Mutations in a minibinder against protein YciN

The starting design was a 70-residue minibinder that sat with its first strand and first helix against protein YciN from Gammaproteobacteria.

Target sequence: MSPEHQVNEEKRPISRQSLLVEANDIIKHHDDYLHGMVADSVEQKNGVLVFRGEFFLDENGIPTLKSTAVFNMFKHLAHVLSEKYYLVD

Starting binder sequence: EVIYVEFRVSRRLIVSVARALALILRRQGARNVTVEEGEDDDDGIEVTISFEDPDDGTRYYLVLYADRNQ

Folding the sequences together gives this model.
Amino acid sequence: MSPEHQVNEEKRPISRQSLLVEANDIIKHHDDYLHGMVADSVEQKNGVLVFRGEFFLDENGIPTLKSTAVFNMFKHLAHVLSEKYYLVD
Amino acid sequence: EVIYVEFRVSRRLIVSVARALALILRRQGARNVTVEEGEDDDDGIEVTISFEDPDDGTRYYLVLYADRNQ
């Protein structure tokens, strides 16, 4: 007879709509938020969440300060939310 | 670990943007930077920049995509 083995917390299911609401709440409250940052869609690839949105290139296709910021923000979303959720439809 | 992020870019600029990003990433110290141009077919085109963060070794796939022209 042994003590119950404590299990770690597992990912919870989440709908696409709820996931995007939570993701955009994270974005808007983050210290690095810049006006116009939005995750407008999400996919799941091999258990990892993939967020999509605008990249804020200039007219000549050159990345701007917003490009760097949104890239780092979407990395953050992928890290935080992929640990908590898996996407269901 | 592997991270994907995806961004919509115009079809006309997608290759030049990807090449510019690769140069910027290399200048900033990213390792193993590659640019992989997908087939230009009926659904559109994707260009993937892959690279490793020099600080923590995380591998990123930055996917630029353009939908079929209208």
């Amino acid at each position: 007879m042994s003590p119950e083995h404590q299990v770690n917390e597992e990912k919870r299911p989440i709908s696409r709509q709820s996931l995007l609401v939570e993701a955009n709440d994270i974005i808007k409250h983050h210290d690095d938020y810049l006006h116009g940052m939005v995750a407008d869609s999400v996919e799941q690839k091999n258990g990892v969440l993939v967020f999509r949105g605008e990249f804020f290139l200039d007219e000549n296709g050159i990345p701007t300060l917003k490009s760097t910021a949104v890239f780092n923000m979407f990395k953050h979303l992928a890290h935080v939310l992929s640990e908590k959720y898996y996407l269901v439809d | 670990e592997v991270i994907y992020v995806e961004f919509r870019v115009s079809r006309r600029l997608i290759v030049s943007v990807a090449r510019a990003l690769a140069l910027i990433l290399r200048r900033q110290g990213a390792r193993n930077v590659t640019v992989e141009e997908g087939e230009d077919d009926d659904d559109g085109i994707e260009v993937t920049i892959s690279f490793e963060d020099p600080d923590d070794g995380t591998r990123y796939y930055l996917v630029l995509y353009a939908d079929r022209n209208q």

Along the binder's first strand, Tyr4 and Glu6 lay against the target's strands, around Lys45, Val50 and Arg52, while binder Val5 and Phe7 faced the target helix carrying Phe71 and Phe74. Val17, Leu21 and Ile24 of the binder's helix covered a target loop between Phe55 and Pro63. From the binder's later strands, Phe51 and Leu62 reached target Phe71, and binder Tyr60 met target Lys75.

All structures and outcomes here were computed, by predicting each complex and assessing its interface, and none was measured. Every mutation was in the binder, and each variant was built on and compared with the running best, initially the starting design.

1. The p.Ile3Leu variant was predicted to bind the target worse. Binder Ile3, in the first strand, had only grazed target Ala78, and the leucine variant could not be placed reliably. So light a contact hardly explained the loss, though isoleucine's β-branched shape may have suited the strand better.

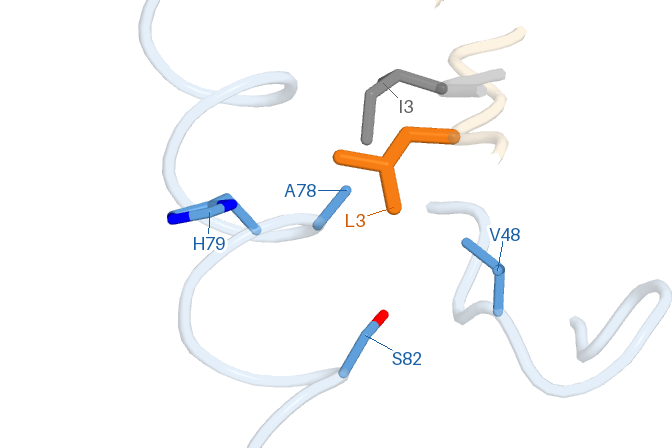
The p.Ile3Leu site, with the old side chain in gray, the new one in orange, and target Val48, Ala78, His79 and Ser82 in blue. Each close-up shows one of several predicted models, with close polar atoms joined by dashes; only those that persist from model to model count as bonds in the text.

2. Modeled next was p.Glu6Tyr, and it appeared to impair binding. Binder Glu6 had rested against target Val50 and Arg52, forming a salt bridge with the arginine. With tyrosine, the binder's position was uncertain. A neutral ring cannot replace that charge pairing, which was a plausible reason for the decline.

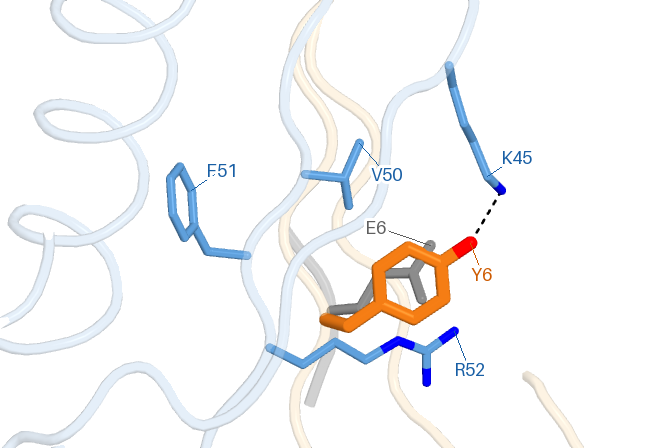
The p.Glu6Tyr site with target Lys45, Val50, Phe51 and Arg52.

3. As far as predicted binding went, p.Phe7Arg was severely detrimental. Binder Phe7 had projected from the first strand into a hydrophobic cluster of target Phe55, Val70, Phe71 and Phe74. No dependable arrangement emerged for the arginine variant, presumably because burying a charge among these side chains is costly.

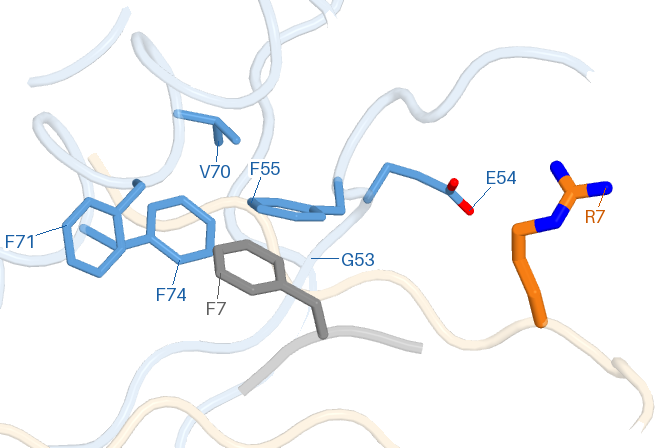
The p.Phe7Arg variant laid onto the earlier design's pose, with target Phe55, Val70, Phe71 and Phe74.

4. Predicted binding after p.Glu6Leu deteriorated. Leucine might in principle have kept the glutamate's contact with target Val50, but it could not form the salt bridge to target Arg52, and the complex was poorly defined. Together with the tyrosine result, this suggested that hydrophobic surface was no substitute for the carboxylate.

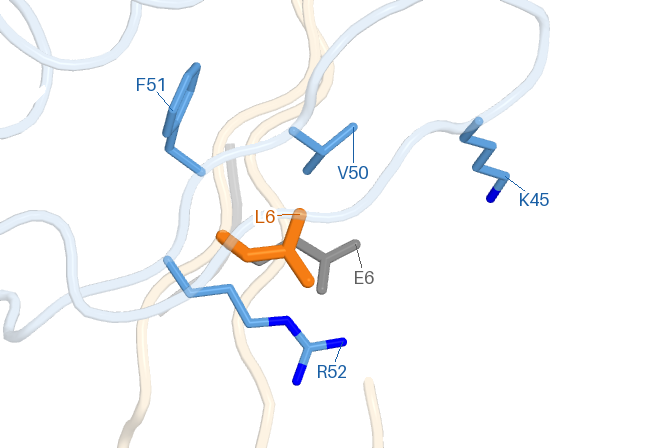
The p.Glu6Leu site with target Lys45, Val50, Phe51 and Arg52.

5. The p.Val5Trp variant was expected to bind the target less well. Binder Val5 had nestled against the rings of target Phe71 and Phe74, whereas the tryptophan variant had no trustworthy placement. Aromatic neighbors can favor tryptophan, but a space that suited valine was probably too tight for an indole.

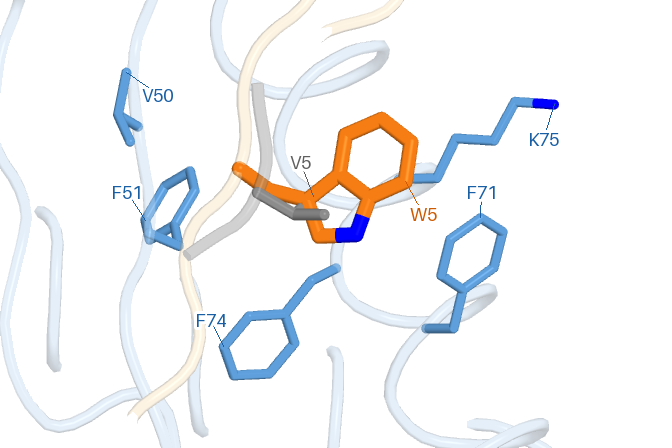
The p.Val5Trp site with target Phe71, Phe74 and Lys75.

6. The mutation modeled here was p.Val17Tyr, and it appeared to weaken binding. Val17, on the binder's helix, had touched Leu57 and Gly61 in the target loop. The new contacts could not be assigned with confidence. Glycine lets a partner approach the backbone closely, so the larger tyrosine may have crowded the loop.

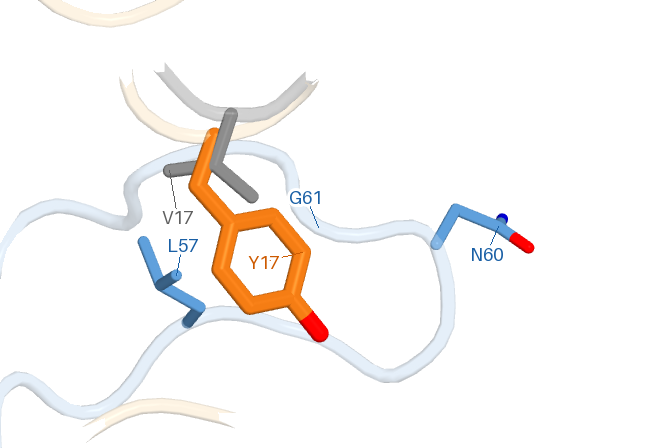
The p.Val17Tyr site with target Leu57, Asn60 and Gly61.

7. For computed binding, the combination of p.Ile3Glu, p.Glu6Trp and p.Phe51Leu was highly detrimental. Binder Ile3 had brushed target Ala78, binder Glu6 had paired with target Arg52, and binder Phe51, in the third strand, had leaned on target Phe71. The variant settled into no clear position. Loss of the salt bridge probably contributed, but the damage could not be apportioned among the mutations.

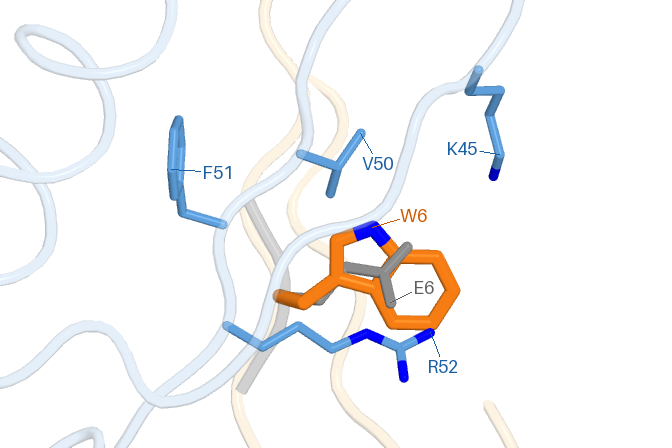
The p.Glu6Trp site, with the variant laid onto the earlier design's pose, beside target Lys45, Val50 and Arg52.

8. Modeled binding after p.Phe7Asn deteriorated sharply. Asparagine is small and polar, a poor replacement for a ring that had lain among target Phe55, Val70, Phe71 and Phe74, and the resulting pose was unreliable. Since asparagine is neutral, the problem it shared with arginine was probably the loss of hydrophobic packing.

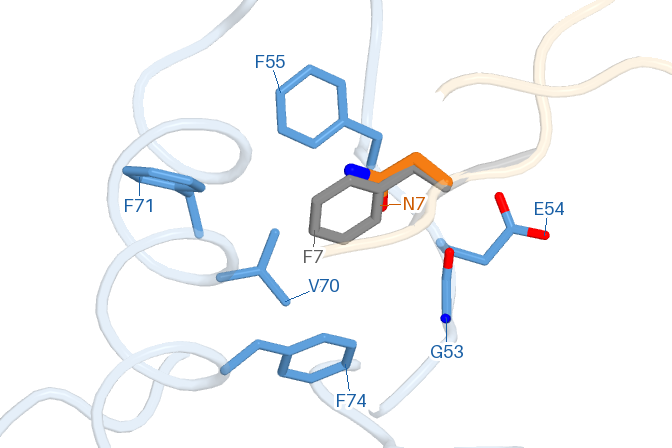
The p.Phe7Asn variant laid onto the earlier design's pose, with target Phe55, Val70, Phe71 and Phe74.

9. The p.Ile24Arg variant was predicted to bind the target better. Ile24, on the binder's helix, had sat against target Pro63, which the arginine only skimmed. The contacts therefore did not explain the gain, although they suggested that close hydrophobic contact was dispensable at this position. This variant became the running best.

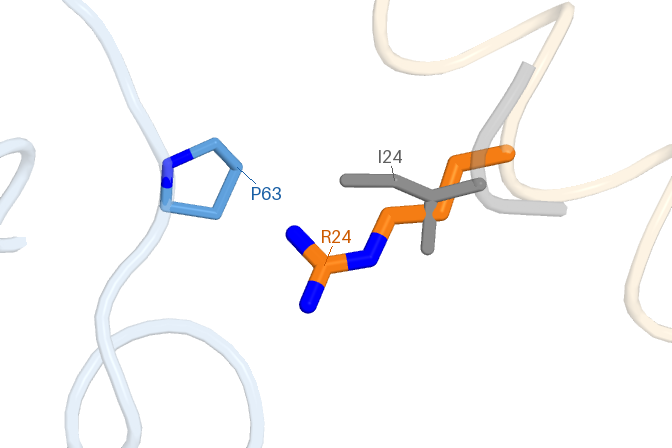
The p.Ile24Arg site with target Pro63.

10. When p.Ile3His was modeled, it appeared to impair binding greatly. In the running best, binder Ile3 lay against Ala78 and His79 of the target helix, but the histidine variant could not be positioned with any certainty. As with leucine, the strand may have missed its β-branched residue, and histidine was also more polar.

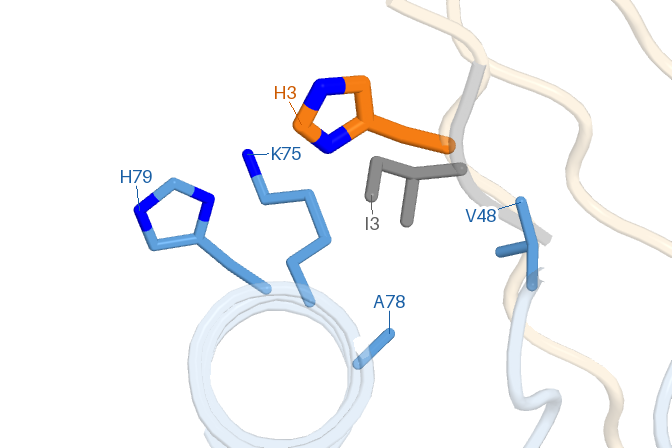
The p.Ile3His site with target Val48, Lys75, Ala78 and His79.

11. As far as predicted binding went, p.Leu13His, p.Ser16Arg and p.Thr58Leu together were beneficial. On the binder's helix, His13 settled against target Gly61, which leucine had scarcely reached. Binder Arg16 hydrogen-bonded to the backbone of target Asn60, where the short serine had made no lasting contact. Binder residue 58, in the fourth strand, had no steady target partner before or after. Elsewhere, binder Asp53 gained a salt bridge to target Lys75, and binder Ile3 lost its packing against target Ala78. No single mutation could be credited, and all three were carried forward.

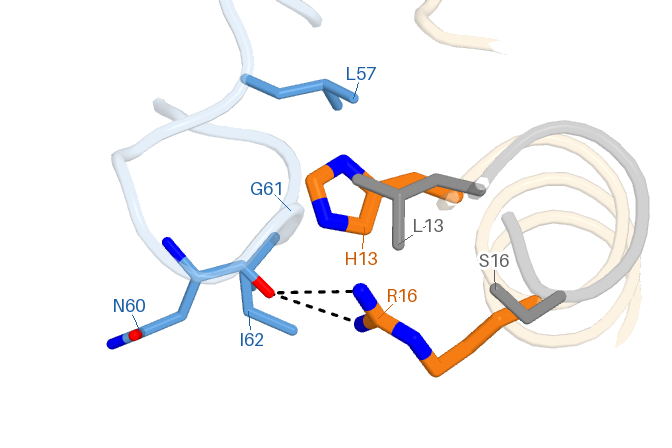
The p.Leu13His and p.Ser16Arg sites with target Leu57, Asn60, Gly61 and Ile62.

12. Computed binding after p.Phe7Ile fell steeply. The binder's ring had fitted among target Phe55, Val70, Phe71 and Phe74, and isoleucine, though also hydrophobic, gave no convincing complex. Alongside arginine and asparagine, this implied that the pocket needed the size and flat aromatic shape of phenylalanine as well as its nonpolar character.

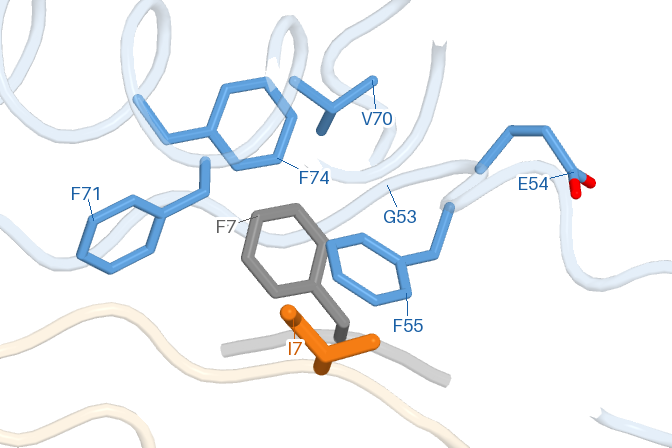
The p.Phe7Ile site with target Phe55, Val70, Phe71 and Phe74.

13. The p.Ala20Leu variant was expected to bind the target more strongly. Ala20, on the binder's helix, had made no consistent target contact, whereas leucine reached target Pro63. The longer side chain probably filled a gap over the nonpolar proline ring. The mutation joined the running best.

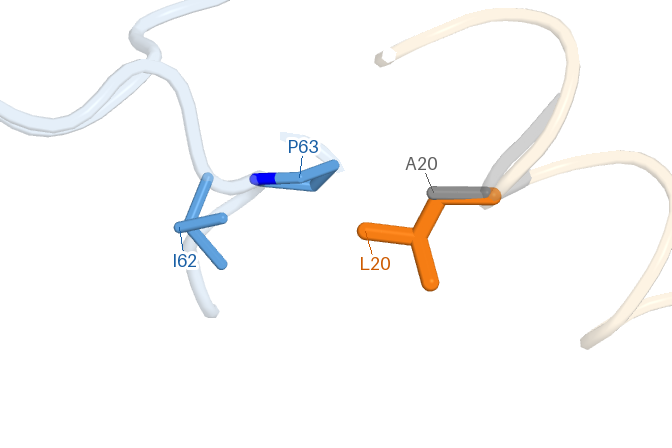
The p.Ala20Leu site with target Ile62 and Pro63.

14. Modeled in this case was p.Tyr4Asn, which appeared to impair binding. Tyr4, in the binder's first strand, had spanned target Lys45 and Val50, and asparagine kept only the valine contact. An aromatic ring can lie along the aliphatic part of a lysine, and the small amide probably lacked the reach and surface to do so.

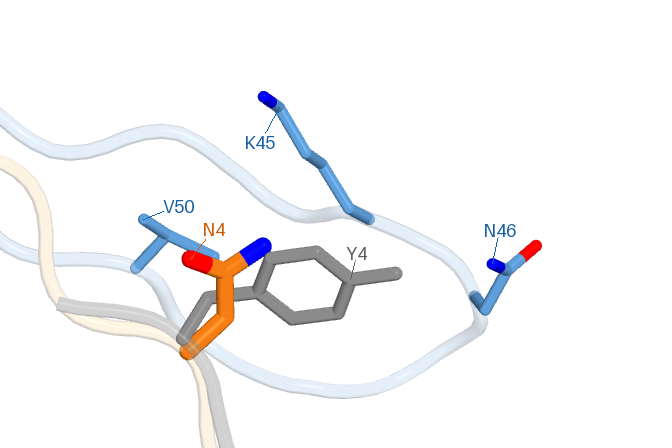
The p.Tyr4Asn site with target Lys45, Asn46 and Val50.

15. For predicted binding, p.His13Arg was detrimental. Arginine kept the histidine's contact with target Gly61 and added a hydrogen bond to the backbone of target Glu59, but binder Val9 lost its packing against target Phe55. The new bond, made by a long and flexible side chain, may not have repaid that hydrophobic loss.

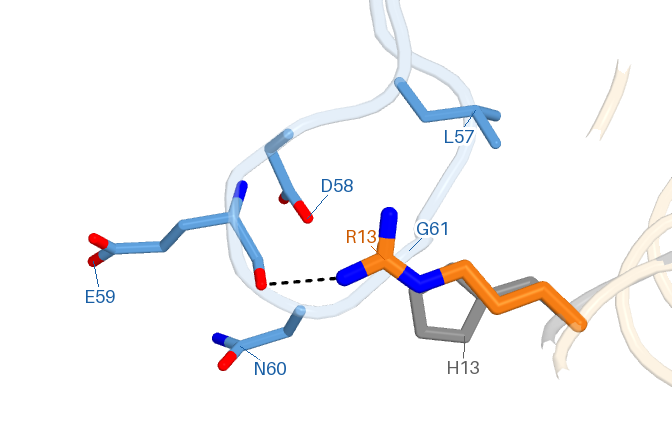
The p.His13Arg site with target Leu57, Glu59, Asn60 and Gly61.

16. Modeled binding after p.His13Thr declined. Binder His13 had rested on target Gly61, while threonine gave up that contact and only grazed target Leu57. Threonine was probably too short to cover the loop, although the arginine result indicated that reach alone was insufficient.

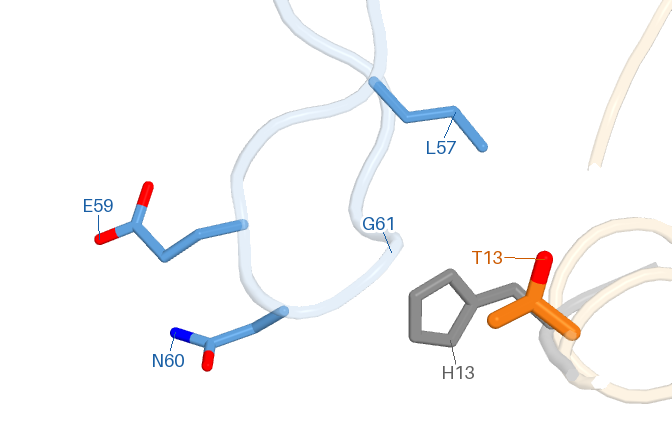
The p.His13Thr site with target Leu57, Glu59, Asn60 and Gly61.

17. The p.Arg8His variant was predicted to bind the target about equally well. Arg8, in the binder's first strand, had formed salt bridges with target Asp40 and Glu54. Histidine lost these but lay against Glu54 and hydrogen-bonded to it, and the main-chain hydrogen bond to target Gly53 persisted. The new contacts may have offset the lost charge pairs. The running best kept Arg8.

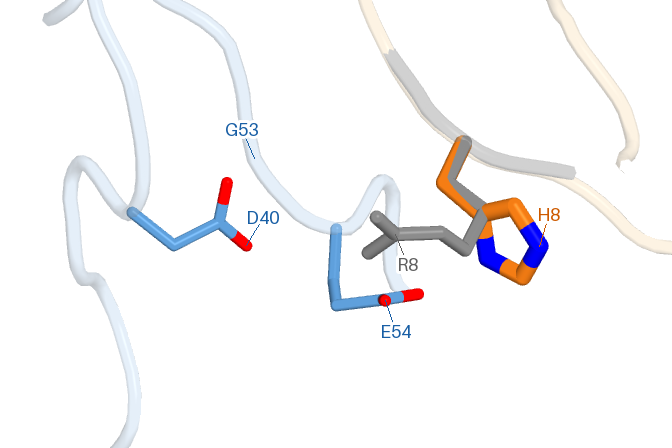
The p.Arg8His site with target Asp40, Gly53 and Glu54.

18. When p.Tyr60Val was modeled, it appeared to enhance binding. Tyr60, in the binder's fourth strand, had lain along target Lys75 and hydrogen-bonded to target His79, whereas valine touched target Phe71. Target Lys75 now met binder Ile3 and formed a salt bridge with binder Asp56. Removing the bulky ring may have let these neighbors close around the target helix. This variant became the running best.

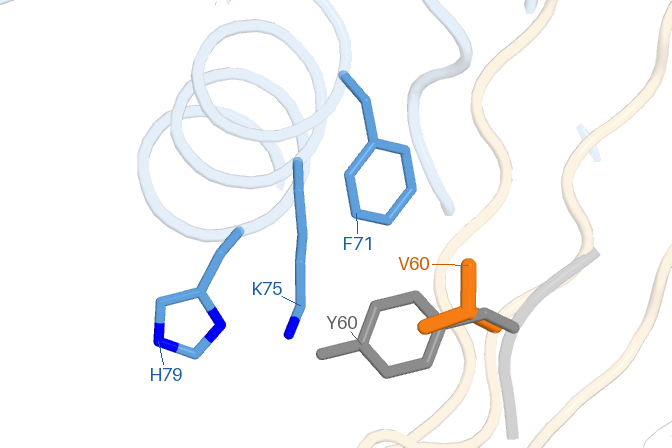
The p.Tyr60Val site with target Phe71, Lys75 and His79.

19. As far as computed binding went, p.Phe51Val was detrimental. Binder Phe51 had reached target Phe71, while valine made no stable contact with the target. Binder Val60 gained a contact with target Lys75, but binder Asp56 lost its salt bridge to that lysine. Valine was probably too short to stand in for the ring, and the mutation was not kept.

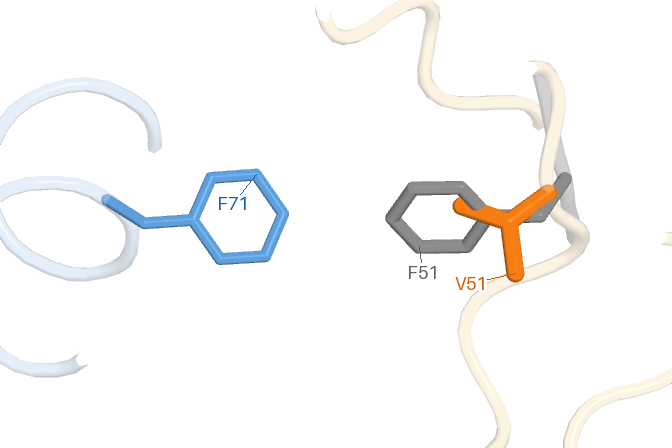
The p.Phe51Val site with target Phe71.

The overall best was variant 18, which carried p.Leu13His, p.Ser16Arg, p.Ala20Leu, p.Ile24Arg, p.Thr58Leu and p.Tyr60Val. Its interface was modeled with confidence, and it was predicted to bind far better than the starting design.

Final binder sequence: EVIYVEFRVSRRHIVRVARLLALRLRRQGARNVTVEEGEDDDDGIEVTISFEDPDDGLRVYLVLYADRNQ

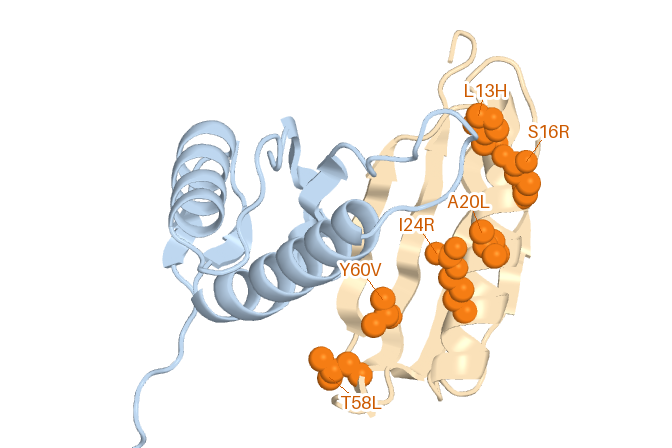
The whole final complex, with the target in pale blue, the binder in pale orange, and side chains that differ from the start as orange spheres.

Taken together, the predictions favored a binder anchored by its first strand, with main-chain hydrogen bonds to target Phe51 and Gly53. Above all, they favored phenylalanine at binder position 7, among target Phe55, Val70, Phe71 and Phe74, where charged, polar and aliphatic replacements all fared far worse. The rest of that strand did best with β-branched Ile3 and Val5 toward the target helix, aromatic Tyr4 across target Lys45 and Val50, and acidic Glu6 paired with target Lys45 and Arg52. Binder position 8 accepted either arginine or histidine.

On the binder's helix, the predictions favored histidine at 13, compact valine at 17 and leucine at 20 against the target loop, with arginine preferred to isoleucine at 24. Binder Arg16 reached the loop's backbone but was never tested alone. On the later strands, phenylalanine at binder position 51 and valine at 60 suited target Phe71, while binder Asp53 and Asp56 paired with target Lys75. The changes to avoid, by these predictions, were replacing binder Phe7 or Ile3, removing the charge at 6, putting large rings at 5 or 17, and shortening the aromatic side chains at 4 or 51.